The target is a phage excisionase from Betaproteobacteria.

Target sequence: MKWVKLTKYCALSGDTPDAVYAKNRKRIWIEGIHYRKVEDGCIWINIEEVEKWVAQVPVQPQQRHVA

Starting nanobody, numbered sequentially along the chain: QVQLVESGGGLVQAGGSLRLSCAVSGRTSNIIAMGWFRQAPGKEREFVATIYRVGDITLYADSVKGRFTISRDTAKNMVFLQMNSLKIEDTALYYCAVREPPSSSSRDYEGRYQYWGQGTQVTVSS

The predicted pose of the binder on its target:
Amino acid sequence: MKWVKLTKYCALSGDTPDAVYAKNRKRIWIEGIHYRKVEDGCIWINIEEVEKWVAQVPVQPQQRHVA
Amino acid sequence: QVQLVESGGGLVQAGGSLRLSCAVSGRTSNIIAMGWFRQAPGKEREFVATIYRVGDITLYADSVKGRFTISRDTAKNMVFLQMNSLKIEDTALYYCAVREPPSSSSRDYEGRYQYWGQGTQVTVSS
Repeated sequence: MKWVKLTKYCALSGDTPDAVYAKNRKRIWIEGIHYRKVEDGCIWINIEEVEKWVAQVPVQPQQRHVA
Repeated sequence: QVQLVESGGGLVQAGGSLRLSCAVSGRTSNIIAMGWFRQAPGKEREFVATIYRVGDITLYADSVKGRFTISRDTAKNMVFLQMNSLKIEDTALYYCAVREPPSSSSRDYEGRYQYWGQGTQVTVSS
């Protein structure tokens, strides 16, 4: 399982905690798929699911989705 | 700007091996991850492998895990994909890509690969 703590994910990806919170809050990322909240309040990121999501997001500014 | 040139593609029999190379040039100091992606005719582009600058941590798609190995040579600014036990289903145009951290707080672009090569064709025959 390719789960890492939020701080590790941000170090790997260059993403920020606030940007992650926004993606989670807006349901762009789905709990249980891209992230998981654990009892100690930490957020864990599934970096494999994030890479799958990145592969399908348009690479040009506002590129259309592959249907 | 970053430029990427893939090489090493070709025709190979099922069960065979092939090593792809990607030469990265230009402004490379901000690169935080390098990856390989592939697209077969009529299919969506799919993730194959990523190597992160931090700790040289590697990540693979389930379909290639145990068969493919991503690596890099930091002195030469190169990334490689060693492909073993090739299957007909691995036939695709293979792209190298690199990721930089965002220059702003744009949530829509964080995690994306900003620079892509033109691709190198891998064809696996029976």

All structures and outcomes here come from computed predictions of the interface, and none has been confirmed by experiment.

## Design 1

Problem: Binder P101 grazes target G14, binder Y109 has no steady partner, and binder R112 rests on target V57. What do P101->S, Y109->I and R112->S do together?

Solution: They are predicted to be deleterious, so the starting nanobody remains the baseline. The variant cannot be placed reliably on the target. Losing the long arginine or the rigid proline may unsettle CDR3.

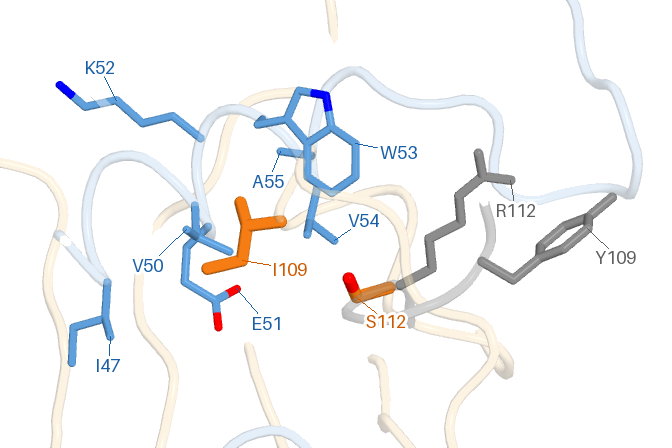
Y109->I and R112->S with target E51, W53 and V54; old side chains are gray, new ones orange and target residues blue. These views use one predicted model apiece and draw its polar contacts as dashes; the text counts only contacts that most of the models share.

## Design 2

Problem: In CDR3, Y109 lacks a steady contact and E110 only brushes target D15, K23 and W53. How do Y109->F and E110->F fare?

Solution: The pair is predicted to improve binding and becomes the baseline. In a shifted pose, F110 packs against target K23, W53 and V57, while binder F109 skims target D15, A19 and K23. A phenyl ring plausibly suits the tryptophan and valine better than a carboxylate does, though neither mutation is tested alone.

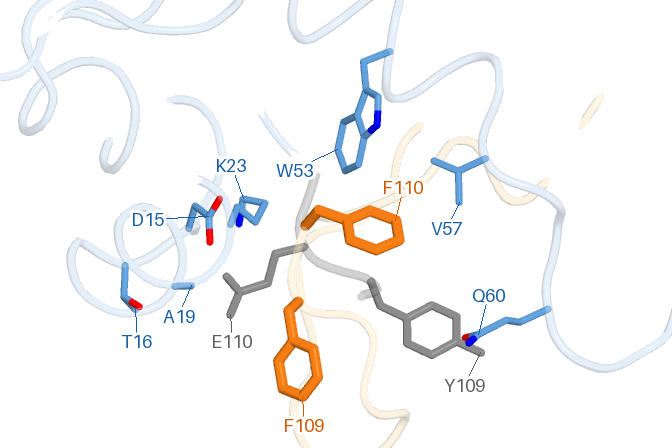
E110->F and Y109->F with target D15, A19, K23, W53 and V57.

## Design 3

Problem: Binder Y52, in CDR2, touches target L12 and hydrogen-bonds to target E51. Binder R112 and Q114 lie along target V57 to Q60, bonding to its backbone. What follows from Y52->F, R112->Y and Q114->L?

Solution: The design ranks worse and is dropped. The pose moves, with F52 on target L12, Y112 on target W53 and L114 just reaching target Q63. The original hydrogen bonds of these positions are gone, which may account for the decline.

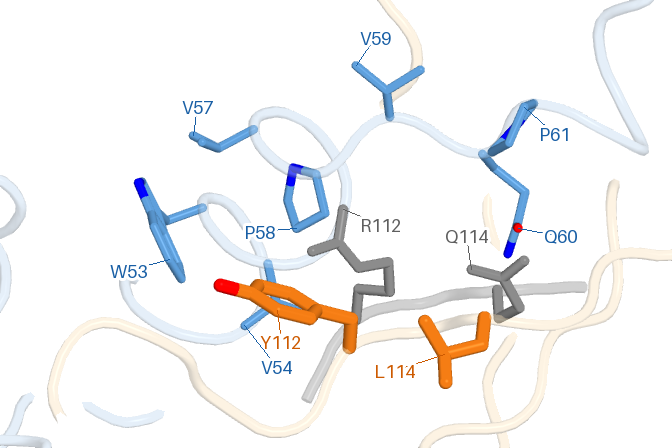
R112->Y and Q114->L with target W53 and V57 to P61.

## Design 4

Problem: Binder L59, in CDR2, leans on target K2 and I47. Binder Q114 contacts target V59 and Q60, bonding to the latter's backbone. What is the effect of L59->Q with Q114->S?

Solution: It is predicted to be strongly deleterious, and the baseline stands. No dependable pose emerges. Glutamine may be too polar for target I47, and serine too short to reach the target backbone.

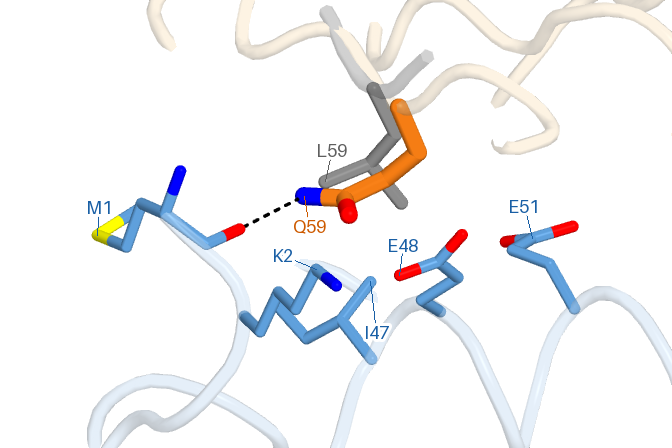
L59->Q with target K2, I47, E48 and E51.

## Design 5

Problem: In CDR3, P102 sits against target G14 and D108 hardly reaches target Q60. How do P102->I and D108->E compare with the baseline?

Solution: They underperform in silico and are not kept. In a new pose, E108 forms a salt bridge with target K26 and touches target I28. However, binder I102 has no steady partner and binder F110 leaves target K23 and W53. The lost packing probably outweighs the new charge pair.

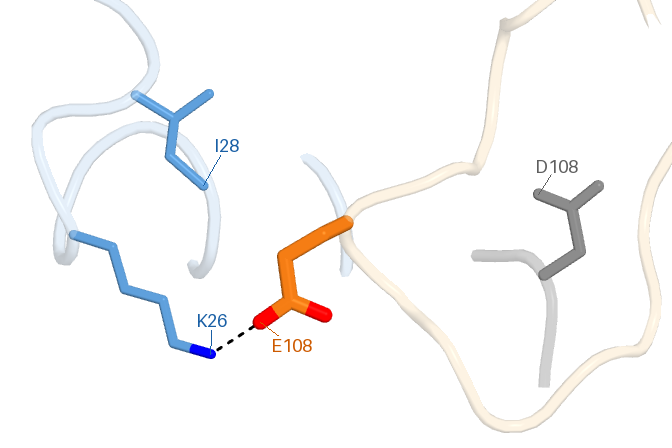
D108->E with target K26 and I28.

## Design 6

Problem: Binder Y52 contacts target L12 and hydrogen-bonds to target E51, while binder R112 runs along target V57 to Q60. What happens with Y52->R and R112->T?

Solution: The design ranks far worse and is discarded. Its pose is too uncertain to interpret. Arginine may be a poor substitute for a ring beside target L12, and threonine probably cannot span the stretch that binder R112 covers.

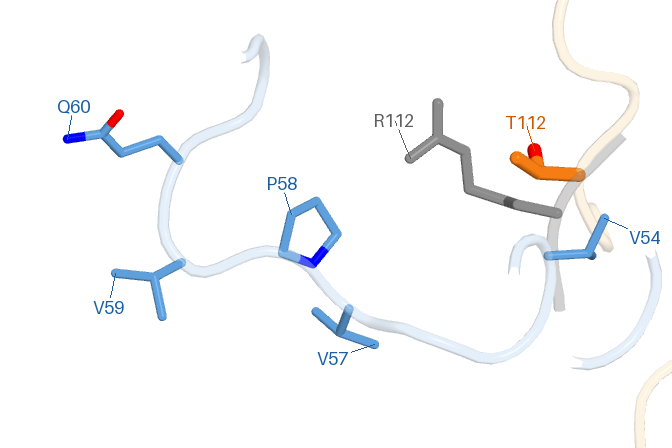
R112->T with target V54 and V57 to Q60.

## Design 7

Problem: Binder I32, in CDR1, rests on target S13, and binder Q114 on target V59 and Q60. Where do I32->S and Q114->F leave the ranking?

Solution: They are predicted to be neutral, so the baseline is unchanged. S32 hydrogen-bonds to the backbone of target S13, and F114 settles on target W53 and V54. As the pose shifts, binder R112 loses its bond to target P58 and binder P102 leaves target G14, so gains and losses may cancel.

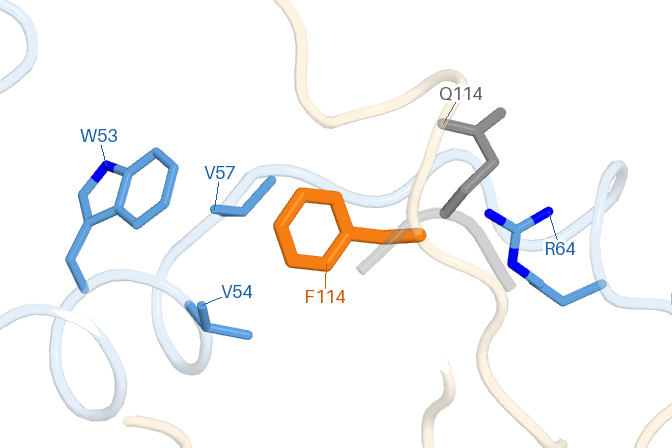
Q114->F with target W53, V54, V57 and R64.

## Design 8

Problem: Binder V54, in CDR2, packs against target L12, while binder G111 grazes the target's own V54. What do V54->W and G111->L do?

Solution: They are predicted to destabilize the complex and are left behind. No trustworthy pose is available. Both mutations add bulk, so crowding is a plausible cause, as is the loss of glycine's backbone freedom in CDR3.

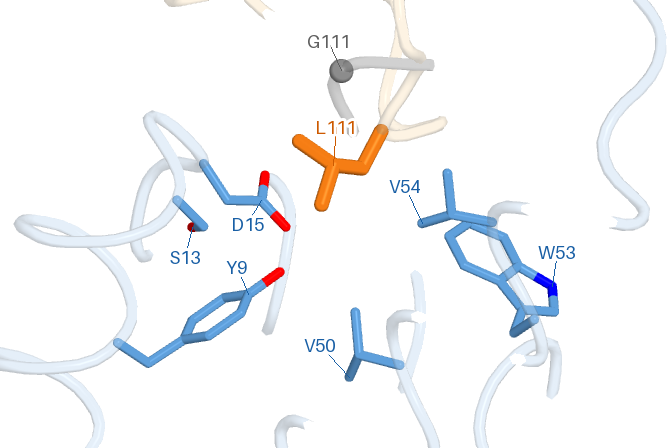
G111->L with target Y9, D15, W53 and V54.

## Design 9

Problem: Binder P101 brushes target S13. Binder Y113 hydrogen-bonds to target E51 and touches target V54. How do P101->H and Y113->H fare?

Solution: The design ranks about the same and is not adopted. H101 meets target G14, while H113 has no steady contact. In the altered pose, binder D62 forms a salt bridge with target K2 and binder F110 reaches target I28, perhaps making up for the missing tyrosine.

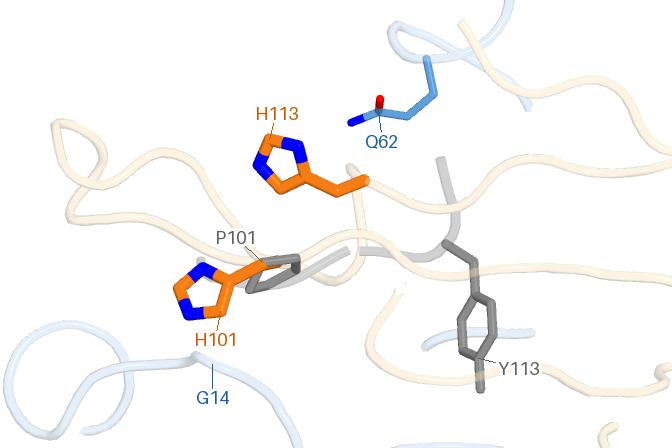
Y113->H and P101->H with target G14 and Q62.

## Design 10

Problem: In CDR3, P101 lightly touches target S13, F109 skims target D15, A19 and K23, and G111 grazes target V54. What comes of P101->T, F109->S and G111->N?

Solution: The set is predicted to impair binding severely, and the baseline holds. No reliable pose results, and such faint original contacts do not explain the drop. These residues may instead help to shape the loop.

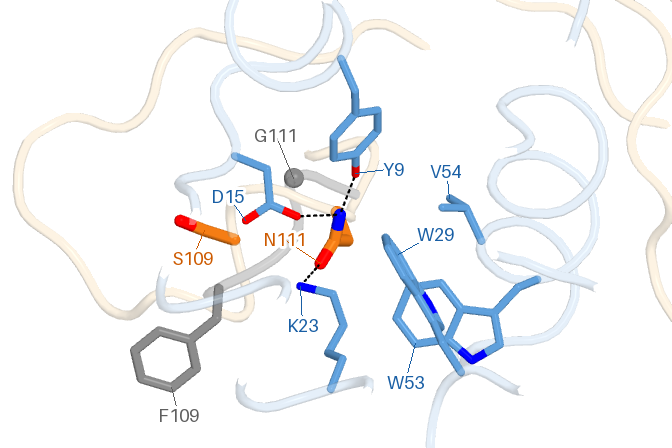
G111->N and F109->S with target D15, K23, W53 and V54.

## Design 11

Problem: Binder I32 contacts target S13, binder V54 contacts target L12, and binder F109 brushes target D15, A19 and K23. What is the result of I32->A, V54->I and F109->Y?

Solution: The design greatly underperforms in silico and is set aside. It has no dependable placement, so the cause is unclear. Alanine may give up useful packing, or the restored hydroxyl at position 109 may no longer suit the loop.

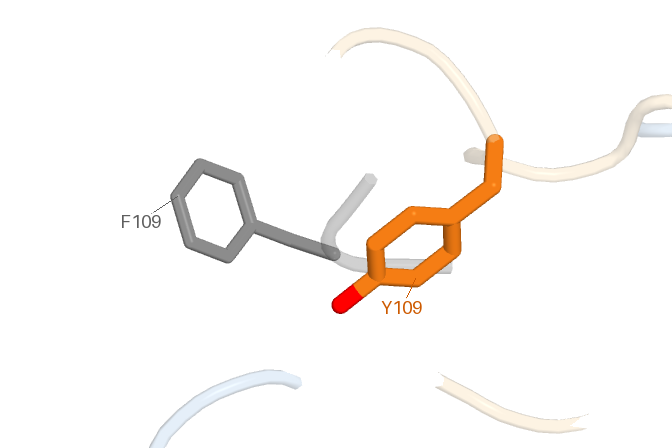
F109->Y, with no target residue near enough to be drawn.

## Design 12

Problem: Binder I32 touches target S13, binder R112 follows target V57 to Q60, and binder Y113 engages target E51 and V54. How do I32->R, R112->Y and Y113->R fare?

Solution: They are predicted to be beneficial and form the new baseline. The pose shifts, and R32 lies across target S13 and G14, bonding to the backbone of target A11. Y112 hydrogen-bonds to target Y9 and packs against target S13, D15, W53 and V54. Binder R113 has no steady partner.

Tyrosine seems suited to this patch, offering a ring to its nonpolar part and a hydroxyl to its polar part. Yet R112->Y also appears in design 3, which ranks worse, so any benefit probably depends on the accompanying residues.

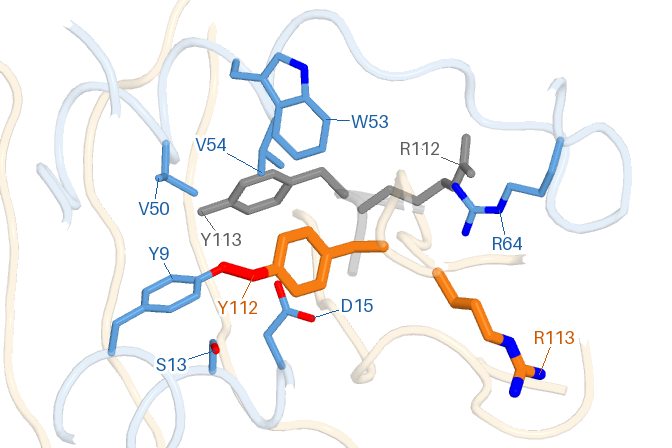
R112->Y and Y113->R with target Y9, S13, D15, W53 and V54.

## Design 13

Problem: Binder P102 now rests on target D15, and binder F109 on target A19 and A22. What do P102->G and F109->M do?

Solution: The pair is predicted to stabilize the complex and joins the baseline. The G102 backbone hydrogen-bonds to target D15, M109 lies against target K26, and binder S104 gains contact with target D18. Glycine has the backbone NH that proline lacks, and flexible methionine may fit along the lysine's hydrocarbon stem. Either mutation could supply the gain.

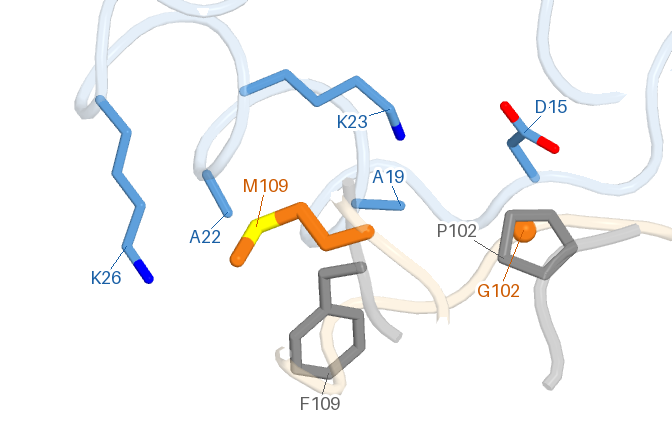
F109->M and P102->G with target D15, A19, A22 and K26.

## Design 14

Problem: In CDR2, Y52 and I57 both touch target L12, and Y52 hydrogen-bonds to target E51. What follows from Y52->F and I57->Y?

Solution: The change is predicted to be neutral and is not carried forward. F52 loses the hydrogen bond but covers target L12 and S13, while Y57 spans target L12 and I47. Either the hydroxyl at position 52 matters little here or the added packing offsets its loss.

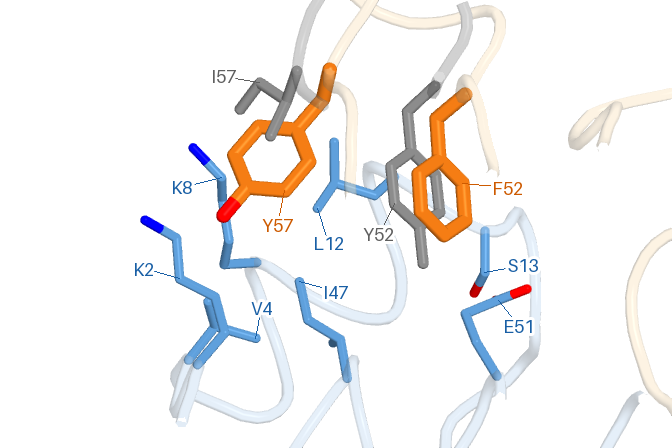
Y52->F and I57->Y with target L12, S13, I47 and E51.

## Design 15

Problem: Binder Y52 engages target L12 and E51, and binder Q114 now only grazes target V54. How does Y52->F fare alongside Q114->L?

Solution: The design ranks about level with the baseline, which stays. F52 again meets target L12 and S13, and L114 packs against target V54 and V57. This further suggests that a phenyl ring suffices at position 52 in this pose.

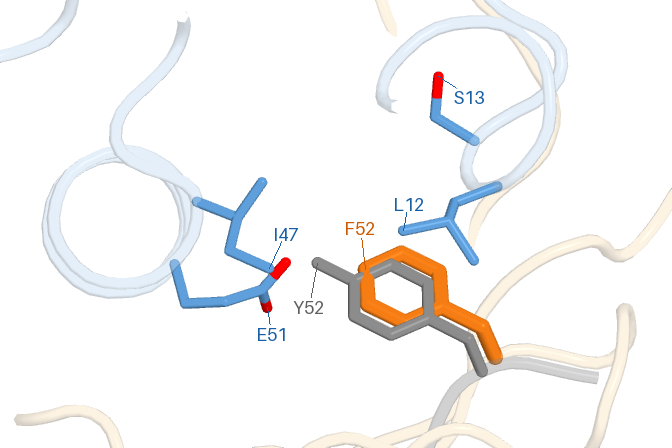
Y52->F with target L12, S13, I47 and E51.

## Design 16

Problem: Binder I57 touches target L12, binder R107 has no steady partner, and binder Q114 brushes target V54. What is the effect of I57->Y, R107->D and Q114->L?

Solution: It is predicted to be neutral, leaving the baseline in place. Y57 adds contact with target I47, L114 rests on target V54 and V57, and D107 just reaches target K23 and K26. The extra contacts bring no evident gain, and the structure does not show why.

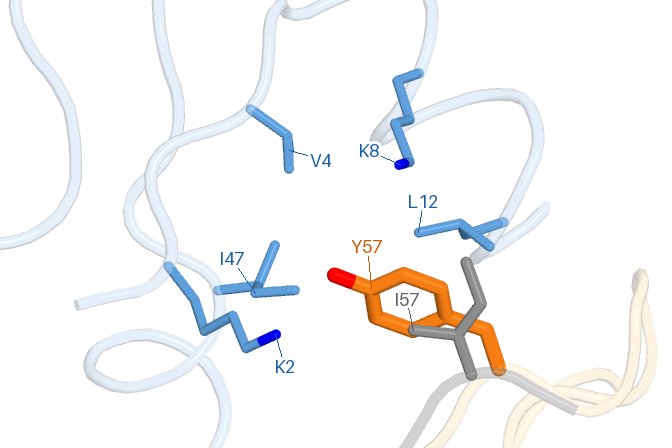
I57->Y with target K2, V4, K8, L12 and I47.

## Design 17

Problem: Binder Y52 sits on target L12 and bonds to target E51, while binder P101 packs against target G14. What happens with Y52->W and P101->N?

Solution: The design ranks worse and is not retained. W52 still bonds to target E51 and spreads over target Y9, L12, S13 and I47, but N101 only skims target G14. Binder G102 and Y112 lose their hydrogen bonds to target D15 and Y9, respectively. The larger ring or the missing proline may displace CDR3.

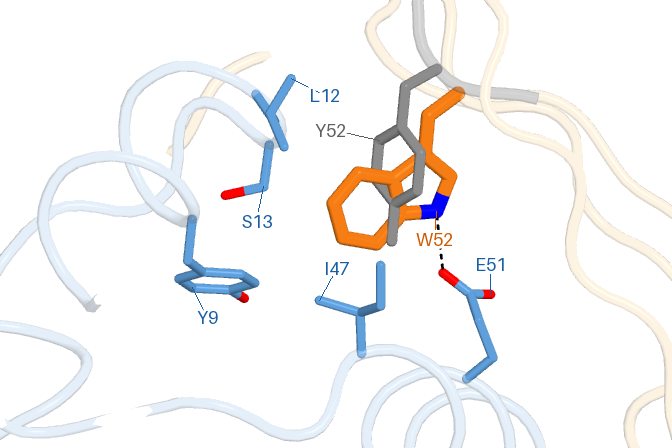
Y52->W with target Y9, L12, S13, I47 and E51.

## Design 18

Problem: Binder R32 bonds to the backbone of target A11 and covers target S13 and G14. Binder S104 touches target D18. How do R32->Y and S104->Q fare?

Solution: They are predicted to be strongly deleterious, so the baseline remains. In a shifted pose, Y32 keeps only target S13, and Q104 meets target T16. The bond to target A11 disappears, as do those from binder G102 to target D15 and binder Y112 to target Y9. Losing this network is a likely cause, though either mutation could be responsible.

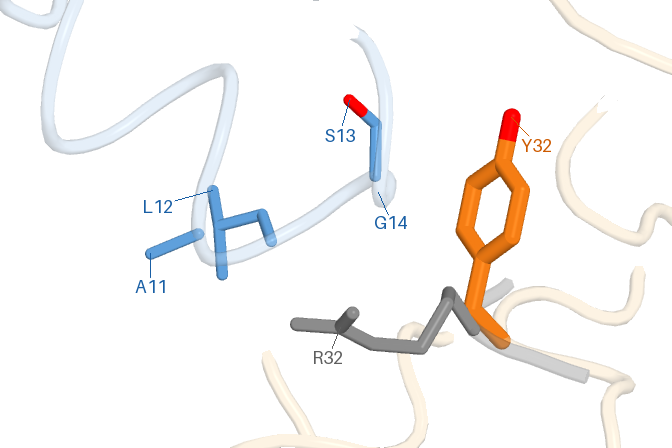
R32->Y with target A11, L12, S13 and G14.

## The best design and what the target favors

Design 13 is the best overall, carrying I32->R, P102->G, Y109->M (by way of F109), E110->F, R112->Y and Y113->R. It ranks far better than the start, and its interface is predicted with moderate confidence.

Final sequence: QVQLVESGGGLVQAGGSLRLSCAVSGRTSNIRAMGWFRQAPGKEREFVATIYRVGDITLYADSVKGRFTISRDTAKNMVFLQMNSLKIEDTALYYCAVREPGSSSSRDMFGYRQYWGQGTQVTVSS

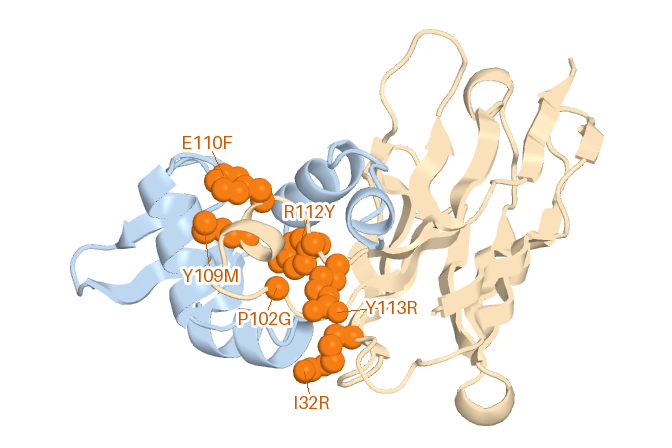
The final complex, with the target pale blue, the binder pale orange and side chains that differ from the start as orange spheres.

The predictions favor a binder that hydrogen-bonds to the target from Y9 to D15. In the best design, this takes a long donor side chain at binder R32, a free backbone NH at G102, and a hydroxyl-bearing ring at Y112 that also covers target W53 and V54. Nonpolar side chains at binder 109 and 110 appear to suit target K26 and I28. All of these arrive in groups, so their individual roles are inferred.

Target E51 is met by a salt bridge from binder R99 and hydrogen bonds from binder T50 and Y52, although phenylalanine seems tolerated at 52. Hydrophobic binder residues complete the modelled interface: I57 on target L12, L59 on target I47, and framework F37 on target V54 and A55.

The predictions disfavor combinations that put arginine or tryptophan at binder 52, glutamine at 59, small polar residues at 112, or larger residues in place of G111. Added packing at 57 and 114 appears optional, and new contacts are best avoided when they cost the hydrogen bonds to target Y9 and D15.